Researcher: The target is the Pseudomonas protease inhibitor Inh: MASSLVLPSRESLAGQWQLSSSSSPARTCVLELAAQPPMLTGDLECATELLGERPSGWEPTPDGLWLFDQQGSGLVHLNRDGAGYSVSRQQGELTLGRKSRD

The starting antibody Fv, numbered sequentially along each chain, is: VH: QVQLVQSGAEVKKPGSSVKVSCKASGYSYTFLNINWVRQAPGQGLEYLGIIITVLETINYNEKFKGRVTITADKSTSTAYMELSSLRSEDTAVYYCARLKGVDRGGPKDYAVWGQGTMVTVSS VL: DVVMTQSPLSLPVTLGQPASISCRSSQSLVTSSGKNKLYWFQQRPGQSPRRLIYQASIRASGVPDRFSGSGSGTDFTLKISRVEAEDVGVYYCMQSYQYPFTFGQGTKLEIK

Computed backbone of the complex, before any changes:
Amino acid sequence: MASSLVLPSRESLAGQWQLSSSSSPARTCVLELAAQPPMLTGDLECATELLGERPSGWEPTPDGLWLFDQQGSGLVHLNRDGAGYSVSRQQGELTLGRKSRD
Amino acid sequence: QVQLVQSGAEVKKPGSSVKVSCKASGYSYTFLNINWVRQAPGQGLEYLGIIITVLETINYNEKFKGRVTITADKSTSTAYMELSSLRSEDTAVYYCARLKGVDRGGPKDYAVWGQGTMVTVSS
Amino acid sequence: DVVMTQSPLSLPVTLGQPASISCRSSQSLVTSSGKNKLYWFQQRPGQSPRRLIYQASIRASGVPDRFSGSGSGTDFTLKISRVEAEDVGVYYCMQSYQYPFTFGQGTKLEIK
């Protein structure tokens, strides 16, 4: 992406989010995104099933949001999609949406 | 293409310190983790530690406790490893590496090692 | 620390023949999600190491399919189905289950 996008602050994105996958539509994982340090907590076993590995951290980008494992390696980058984030994968569409929006 | 480019070879005297740099290029906006590994001549690989900038953590191999300092500068996408109180046994090639890669739009295996930095400790 | 033990340490092989390298850990490398945190690296003479296998059995991008990894828990194997001249080098296993990461001693593969 050649043009710059506004990078959202971790503080503005912190809070509760729901992770879901189209391949498991009945399953929704409630996650807590902390601002400092940028850790993931909540239903990490559920998230592990959807992601294939246990997530530990997150980071916003100008055009999306990274989820990282405990080694700091990227598990998935979700793109901005309305008020949330999504990405298409071979396993189906992965969606991260805000659970409690101010 | 992501690359890790290390600083040049160094010759040091015992008791001094060395600081090796590792600049990540080809990264757009994430400088996530850099592992440090060394290899003495004719010997195997030895893990020194990792800095994980996104998690704001550093993990050291306790074998080197007190002698190894790993830092990073996100503004220049550069990691550093400093080894103090050098001994002849510290003569080795020092590598930086991303052992597990990242890619946009889904999981993709993208790992890379730096070219190595020869550090020679001799009197 | 997790101790990684490779066998053999020296492996002379005739071109075109299979090769097998064993790696054993002092504790299980399986996570609660069923992933084995085990890497195989190849270091050709004069080069930096390169990753061959991750998660014990998954071949990294660009690695020929004559390389395969297997095993679970504490016992792991790297196999080369038909050794080629370019396979000369030293092979290392490494655990990534817990810090510090630790390597096996290395297996030197040579063409005899």
């Amino acid at each position: 992406m050649a043009s710059s996008l506004v990078l959202p602050s971790r503080e503005s994105l912190a809070g509760q989010w729901q992770l879901s996958s189209s391949s498991s539509p009945a399953r929704t994982c409630v996650l807590e995104l902390a601002a400092q340090p940028p850790m993931l907590t909540g239903d990490l076993e559920c998230a592990t099933e959807l992601l294939g590995e246990r997530p530990s951290g997150w980071e916003p980008t100008p055009d999306g949001l990274w989820l990282f494992d405990q080694q700091g390696s990227g598990l998935v980058h979700l793109n901005r999609d309305g008020a949330g984030y999504s990405v298409s994968r071979q396993q189906g569409e992965l969606t991260l949406g805000r659970k409690s929006r101010d | 293409q992501v690359q890790l480019v290390q600083s040049g070879a160094e010759v040091k005297k015992p008791g001094s310190s060395v600081k090796v740099s590792c600049k990540a290029s080809g990264y757009s906006y994430t400088f996530l983790n850099i592992n440090w590994v060394r290899q003495a001549p004719g010997q195997g690989l030895e893990y020194l530690g990792i800095i994980i900038t996104v998690l704001e953590t550093i993990n050291y191999n306790e074998k080197f406790k007190g002698r190894v300092t790993i830092t990073a500068d996100k503004s220049t996408s550069t990691a550093y490893m400093e080894l103090s109180s050098l001994r002849s046994e510290d003569t080795a090639v020092y590598y930086c590496a991303r052992l597990k890669g990242v890619d946009r739009g889904g999981p993709k295996d993208y790992a890379v090692w730096g070219q190595g930095t020869m550090v020679t400790v001799s009197s | 620390d997790v101790v990684m033990t490779q066998s053999p340490l020296s492996l002379p092989v005739t071109l075109g023949q299979p090769a097998s390298i064993s790696c054993r850990s002092s504790q299980s490398l399986v996570t609660s999600s069923g992933k084995n945190k085990l890497y195989w690296f190849q270091q050709r003479p004069g080069q930096s190491p390169r990753r061959l296998i991750y998660q014990a059995s998954i071949r990294a991008s660009g690695v020929p399919d004559r390389f395969s990894g297997s095993g679970s828990g504490t016992d792991f194997t790297l196999k080369i189905s038909r050794v080629e001249a370019e396979d000369v080098g030293v092979y290392y296993c490494m655990q990534s289950y817990q810090y510090p990461f630790t390597f096996g001693q290395g297996t030197k593969l040579e063409i005899k």

Modeller: Every structure here is predicted, and every effect reflects a computed score for the interface rather than a measurement.

Researcher: What does the first step, VH Phe31→Tyr in CDR-H1, do?

Modeller: Computed binding goes up, making this the current lead. The phenylalanine has no stable contact, whereas the tyrosine rests against target Phe68. Elsewhere, VH Leu55 gains target Ser56 and VL Lys35 hydrogen-bonds to the backbone of target Gly52, though some other packing is lost. VH Lys74 also no longer sits near the like-charged target Arg10, so the benefit may be partly indirect.

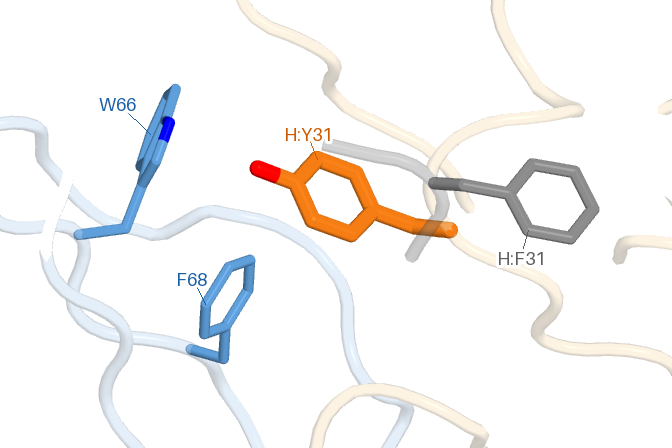
VH Phe31→Tyr beside target Trp66 and Phe68, with the old side chain gray, the new one orange and target residues blue. Throughout, dashed lines are the polar contacts of just the one model drawn; only those that persist from model to model count as bonds in the text.

Researcher: What about VH Ile52→Ser with VH Leu55→Tyr, in CDR-H2?

Modeller: That variant is far inferior by the score. In the current lead, VH Ile52 lies against target Gln71, and VH Leu55 against target Ser56, Gly57 and Gln70. The variant cannot be placed reliably, so its contacts are unknown. A small polar serine might leave a gap, or a bulky tyrosine might not fit.

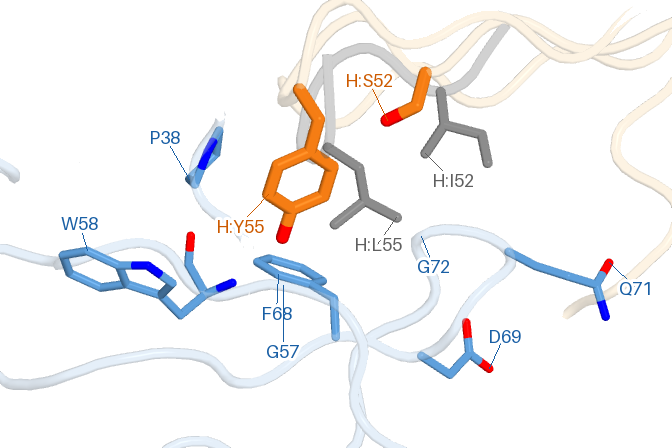
VH Ile52→Ser and Leu55→Tyr, overlaid on the earlier design's pose, near target Gly57, Trp58 and Gln71.

Researcher: And VH Val54→Ile, in the same loop?

Modeller: Computed binding is essentially unchanged, so valine stays. Both side chains touch target Phe68, and isoleucine also reaches target Glu59. There seems to be room for the extra carbon, but no reward for it.

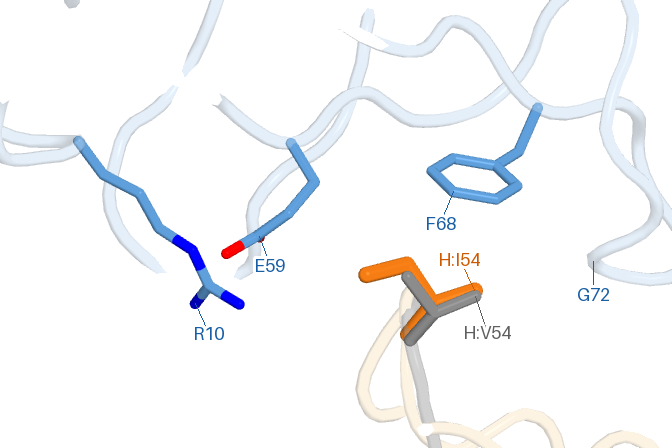
VH Val54→Ile with target Glu59 and Phe68.

Researcher: How does VH Arg104→Val in CDR-H3 fare alongside VL Tyr99→His in CDR-L3?

Modeller: Computed binding goes down. The arginine forms a salt bridge with target Asp63, lies against target Trp66 and His77, and hydrogen-bonds to the latter. Short, uncharged valine only grazes those rings. VL His99 loses the tyrosine's hydrogen bond to the backbone of target Gln70, so either substitution could be responsible.

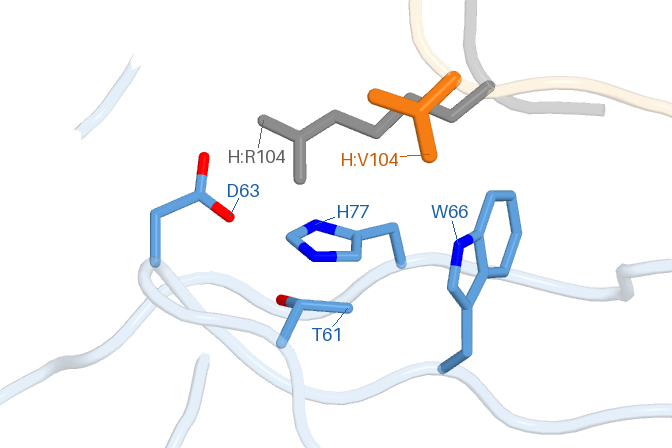
VH Arg104→Val with target Asp63, Trp66 and His77.

Researcher: What comes of VH Ile52→Val plus VH Val102→Tyr, the latter in CDR-H3?

Modeller: The pair is superior by the score and joins the current lead. VH Val52 still touches target Gln71. VH Val102 hydrogen-bonds through its backbone to target Ser73 and Gly74, whereas the tyrosine covers both, plus target Trp66 and Phe68. VH Gly101 now bonds to target Ser73, and VH Pro107 meets target Leu75. A ring plausibly suits this aromatic patch, though this step cannot divide the credit.

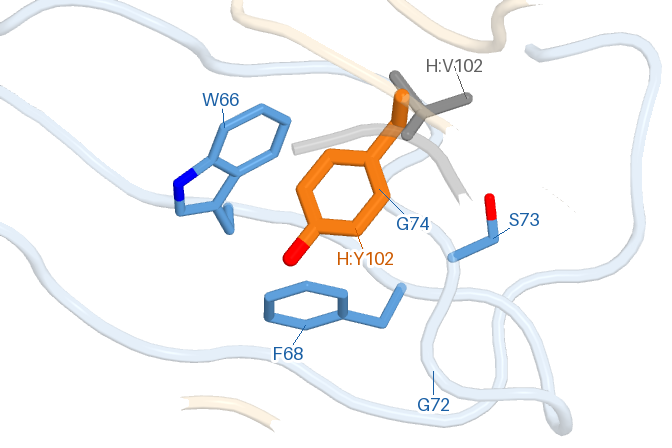
VH Val102→Tyr with target Trp66, Phe68, Ser73 and Gly74.

Researcher: Suppose VH Tyr102→Val is combined with VH Arg104→Asp.

Modeller: Computed binding goes down sharply. Of the tyrosine's packing partners, valine keeps only target Trp66, and the aspartate holds none of the arginine's contacts. Besides removing the salt bridge, a negative charge may be repelled by target Asp63.

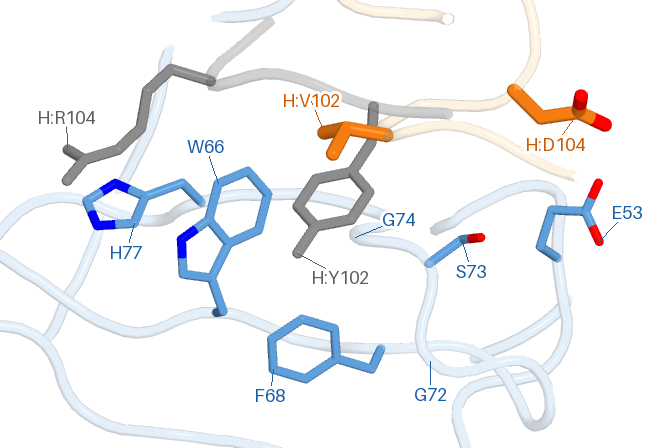
VH Tyr102→Val and Arg104→Asp with target Trp66, Phe68 and His77.

Researcher: What about VH Tyr102→His, with VL Ser33→Leu in CDR-L1?

Modeller: By the score, this is inferior to the current lead. Histidine hydrogen-bonds to target Ser73 and Gly74 but leaves target Trp66 and Phe68. Leucine trades the serine's hydrogen bond to the backbone of target Gly52 for wider packing that takes in target Thr48 and Glu49. The smaller, more polar ring is a plausible cause, but it is not isolated here.

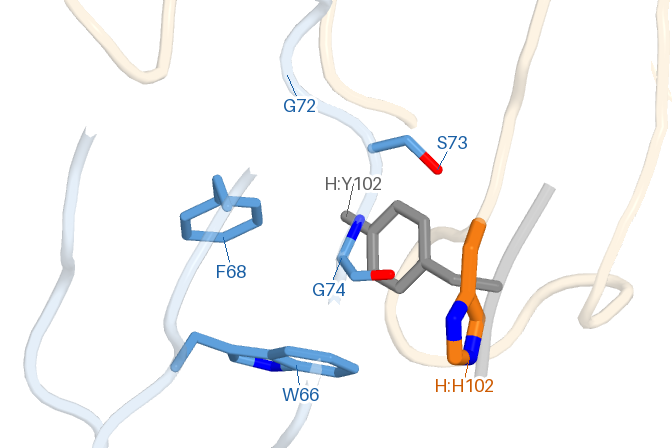
VH Tyr102→His with target Trp66, Phe68 and Gly74.

Researcher: And VH Leu55→Gly together with VH Arg104→Asn?

Modeller: Computed binding goes down a long way. No dependable arrangement of the complex emerges, so only the old contacts offer clues. Glycine has no side chain to lay against target Ser56, Gly57 and Gln70, and asparagine lacks the charge to pair with target Asp63. Two anchors are probably lost at once.

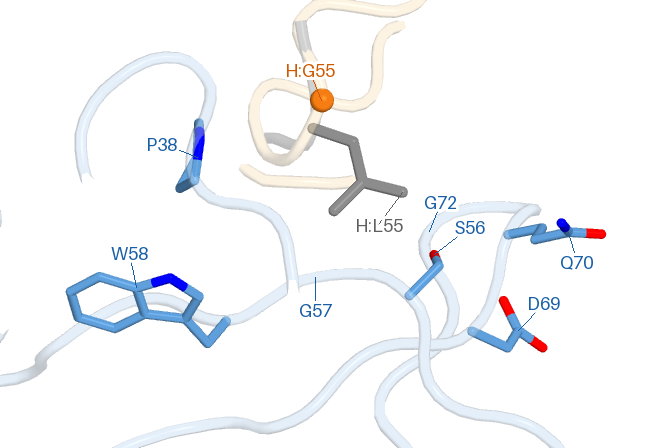
VH Leu55→Gly with target Ser56, Gly57 and Gln70.

Researcher: How do VH Val54→Asn and VH Glu56→His do in CDR-H2?

Modeller: Together they are inferior by the score. Asparagine keeps target Phe68 and loses target Glu59, while adding a hydrogen bond to the backbone of target Gly72. The glutamate has a salt bridge to target Arg10, a hydrogen bond to target Gln36 and contact with target Pro38; histidine merely brushes target Arg10 and Pro37. Losing the charge pair may outweigh the new contacts.

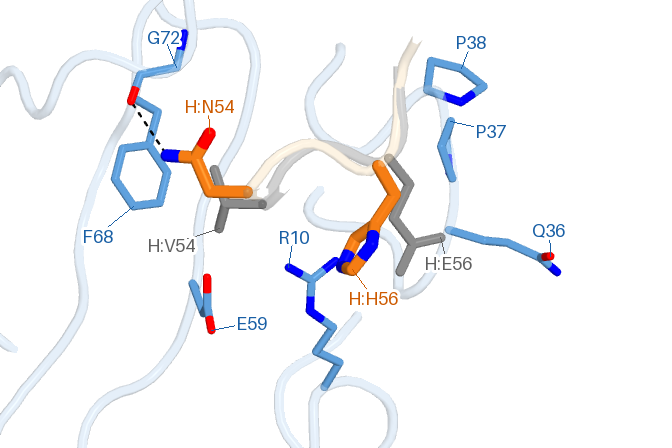
VH Val54→Asn and Glu56→His with target Arg10, Gln36, Phe68 and Gly72.

Researcher: What does VH Tyr102→Ile do alone?

Modeller: It sends computed binding down. Isoleucine still meets target Phe68, Ser73 and Gly74 but misses target Trp66, and VH Pro107 parts from target Leu75. This single substitution shows that tyrosine is preferred to isoleucine here, perhaps because its long, flat side chain spans the patch better.

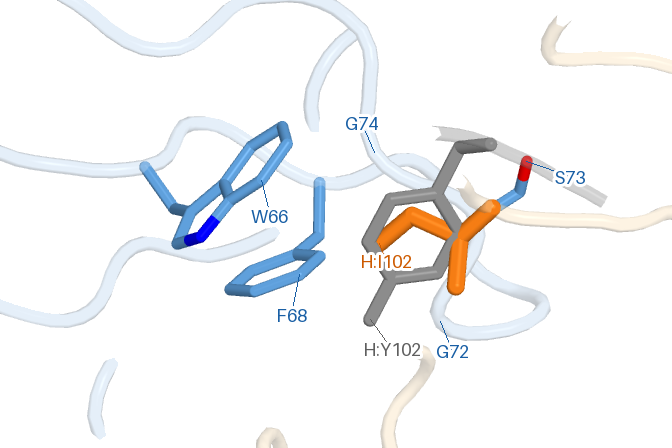
VH Tyr102→Ile with target Trp66, Phe68, Ser73 and Gly74.

Researcher: What happens with VH Val52→Leu and, in CDR-L1, VL Lys37→Tyr?

Modeller: The result is inferior by the score. Leucine keeps contact with target Gln71, although neighbouring contacts rearrange. The lysine's salt bridge with target Glu53 gives way to a tyrosine hydrogen bond to the backbone of target Arg54. That may be a poor exchange beside an acidic residue, but the leucine could also contribute.

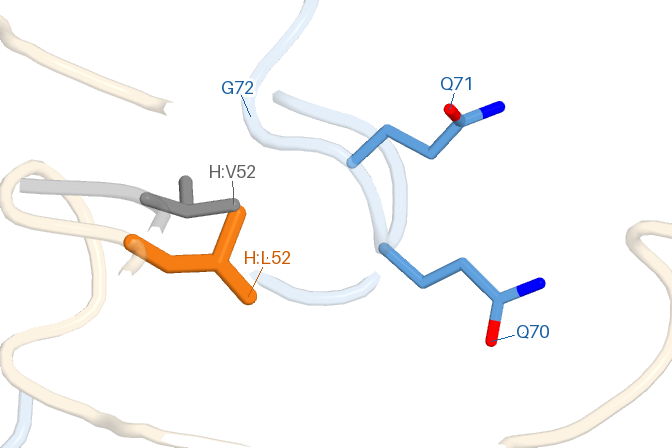
VH Val52→Leu with target Gln70, Gln71 and Gly72.

Researcher: And VH Glu56→Leu with VH Asp103→Ile in CDR-H3?

Modeller: Computed binding goes down. Leucine sits against target Pro37 and Pro38 but cannot make the glutamate's polar links to target Arg10 and Gln36. VH Asp103 only skims target Trp66, and isoleucine finds no lasting partner, while adjacent VH Tyr102 loses some packing. The missing salt bridge is again a likely factor.

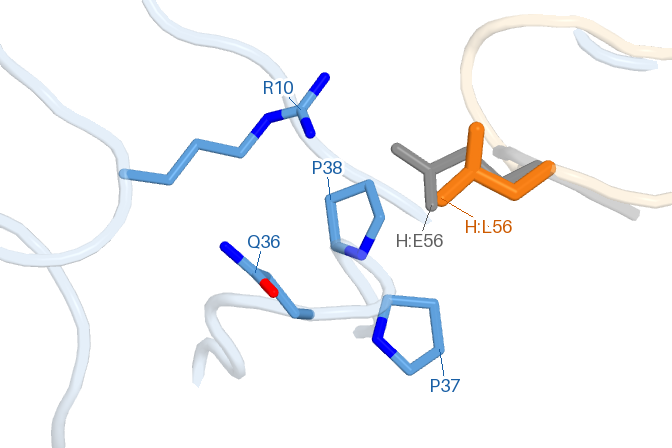
VH Glu56→Leu with target Arg10, Gln36, Pro37 and Pro38.

Researcher: How does VH Arg104→Thr with VL Ser33→Gln compare?

Modeller: It is inferior by the score. Threonine gives up target Asp63, Trp66 and His77, and VH Tyr102 comes away from the aromatic patch too. Glutamine touches target Thr48 in place of target Gly52. Every replacement of VH Arg104 so far accompanies a decline, which suggests that its reach and charge matter, though each comes with a second substitution.

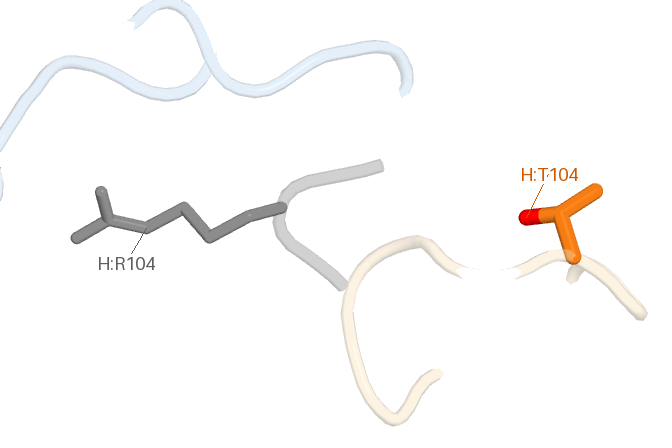
VH Arg104→Thr, with the old binder overlaid on the new pose and no target residue near enough to draw.

Researcher: What about VL Ser33→Val, with VL Ser96→Asp in CDR-L3?

Modeller: Computed binding goes up, and both enter the current lead. Valine gives up the serine's hydrogen bond but nestles against target Gly52 and the target's helical Thr48 and Glu49. Aspartate hydrogen-bonds to target Gln71, which VL Ser96 hardly reaches. Either could supply the gain, which comes even though VH Tyr102 loses target Phe68.

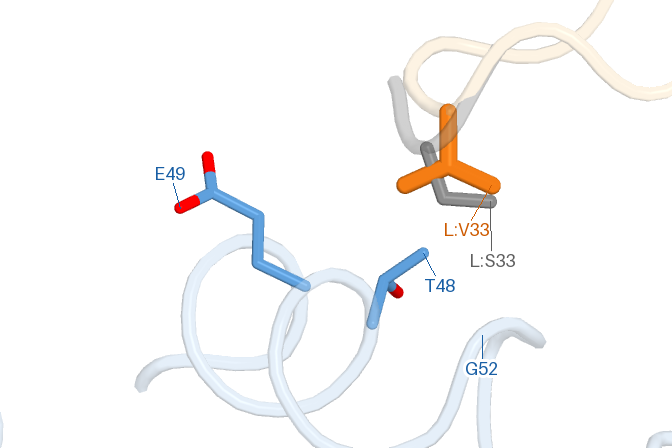
VL Ser33→Val with target Thr48, Glu49 and Gly52.

Researcher: And VH Tyr31→Leu, with VL Phe101→Leu in CDR-L3?

Modeller: This step is far inferior by the score. VH Tyr31 by now only grazes target Glu59, and its replacement makes no consistent contact. VL Phe101 presses against target Gln71, which leucine scarcely touches. These local changes hardly explain so large a drop. However, VH Glu56 loses its salt bridge with target Arg10 and VH Leu55 leaves target Ser56 and Gly57, so one or both rings may help position the wider interface.

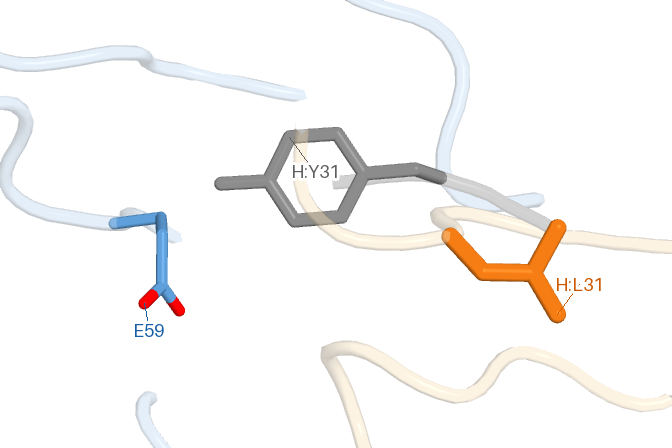
VH Tyr31→Leu with target Glu59.

Researcher: Which design comes out best overall?

Modeller: The one carrying VH Phe31→Tyr, Ile52→Val and Val102→Tyr with VL Ser33→Val and Ser96→Asp. It is far superior to the start by the score, and its interface is confidently predicted. Its sequence is: VH: QVQLVQSGAEVKKPGSSVKVSCKASGYSYTYLNINWVRQAPGQGLEYLGIIVTVLETINYNEKFKGRVTITADKSTSTAYMELSSLRSEDTAVYYCARLKGYDRGGPKDYAVWGQGTMVTVSS VL: DVVMTQSPLSLPVTLGQPASISCRSSQSLVTSVGKNKLYWFQQRPGQSPRRLIYQASIRASGVPDRFSGSGSGTDFTLKISRVEAEDVGVYYCMQDYQYPFTFGQGTKLEIK

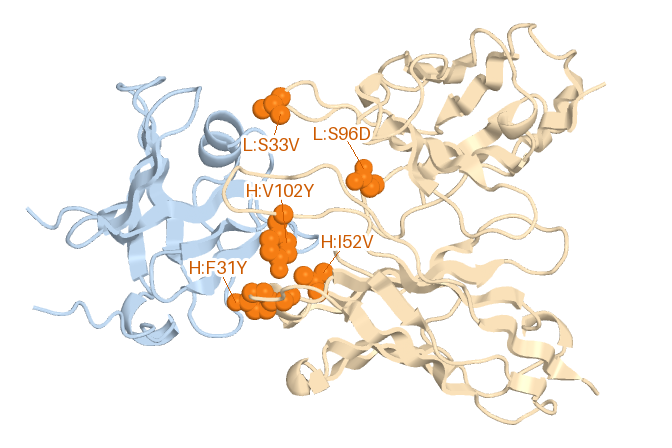
The whole final complex, with the target pale blue, the binder pale orange and side chains that differ from the start as orange spheres.

Researcher: So what does this target want from a binder?

Modeller: The predictions favor complementary charges: VH Arg104 for target Asp63, VH Glu56 for target Arg10, and VL Lys37 for target Glu53. They favor tyrosine at VH 102, against target Trp66, and aliphatic side chains at VH 52, 54 and 55, with valine or isoleucine equally acceptable at VH 54. In the best design, target Gln71 is surrounded by VH Val52, VL Phe101 and the hydrogen-bonding VL Asp96, while VL Val33 covers the target's helical patch and VH 31 remains tyrosine.

They argue against neutralizing or reversing those charges, shrinking the aromatic side chains, or putting glycine or tyrosine at VH 55. Most of these preferences come from paired substitutions, so the firmest are those for tyrosine at VH 31 and VH 102.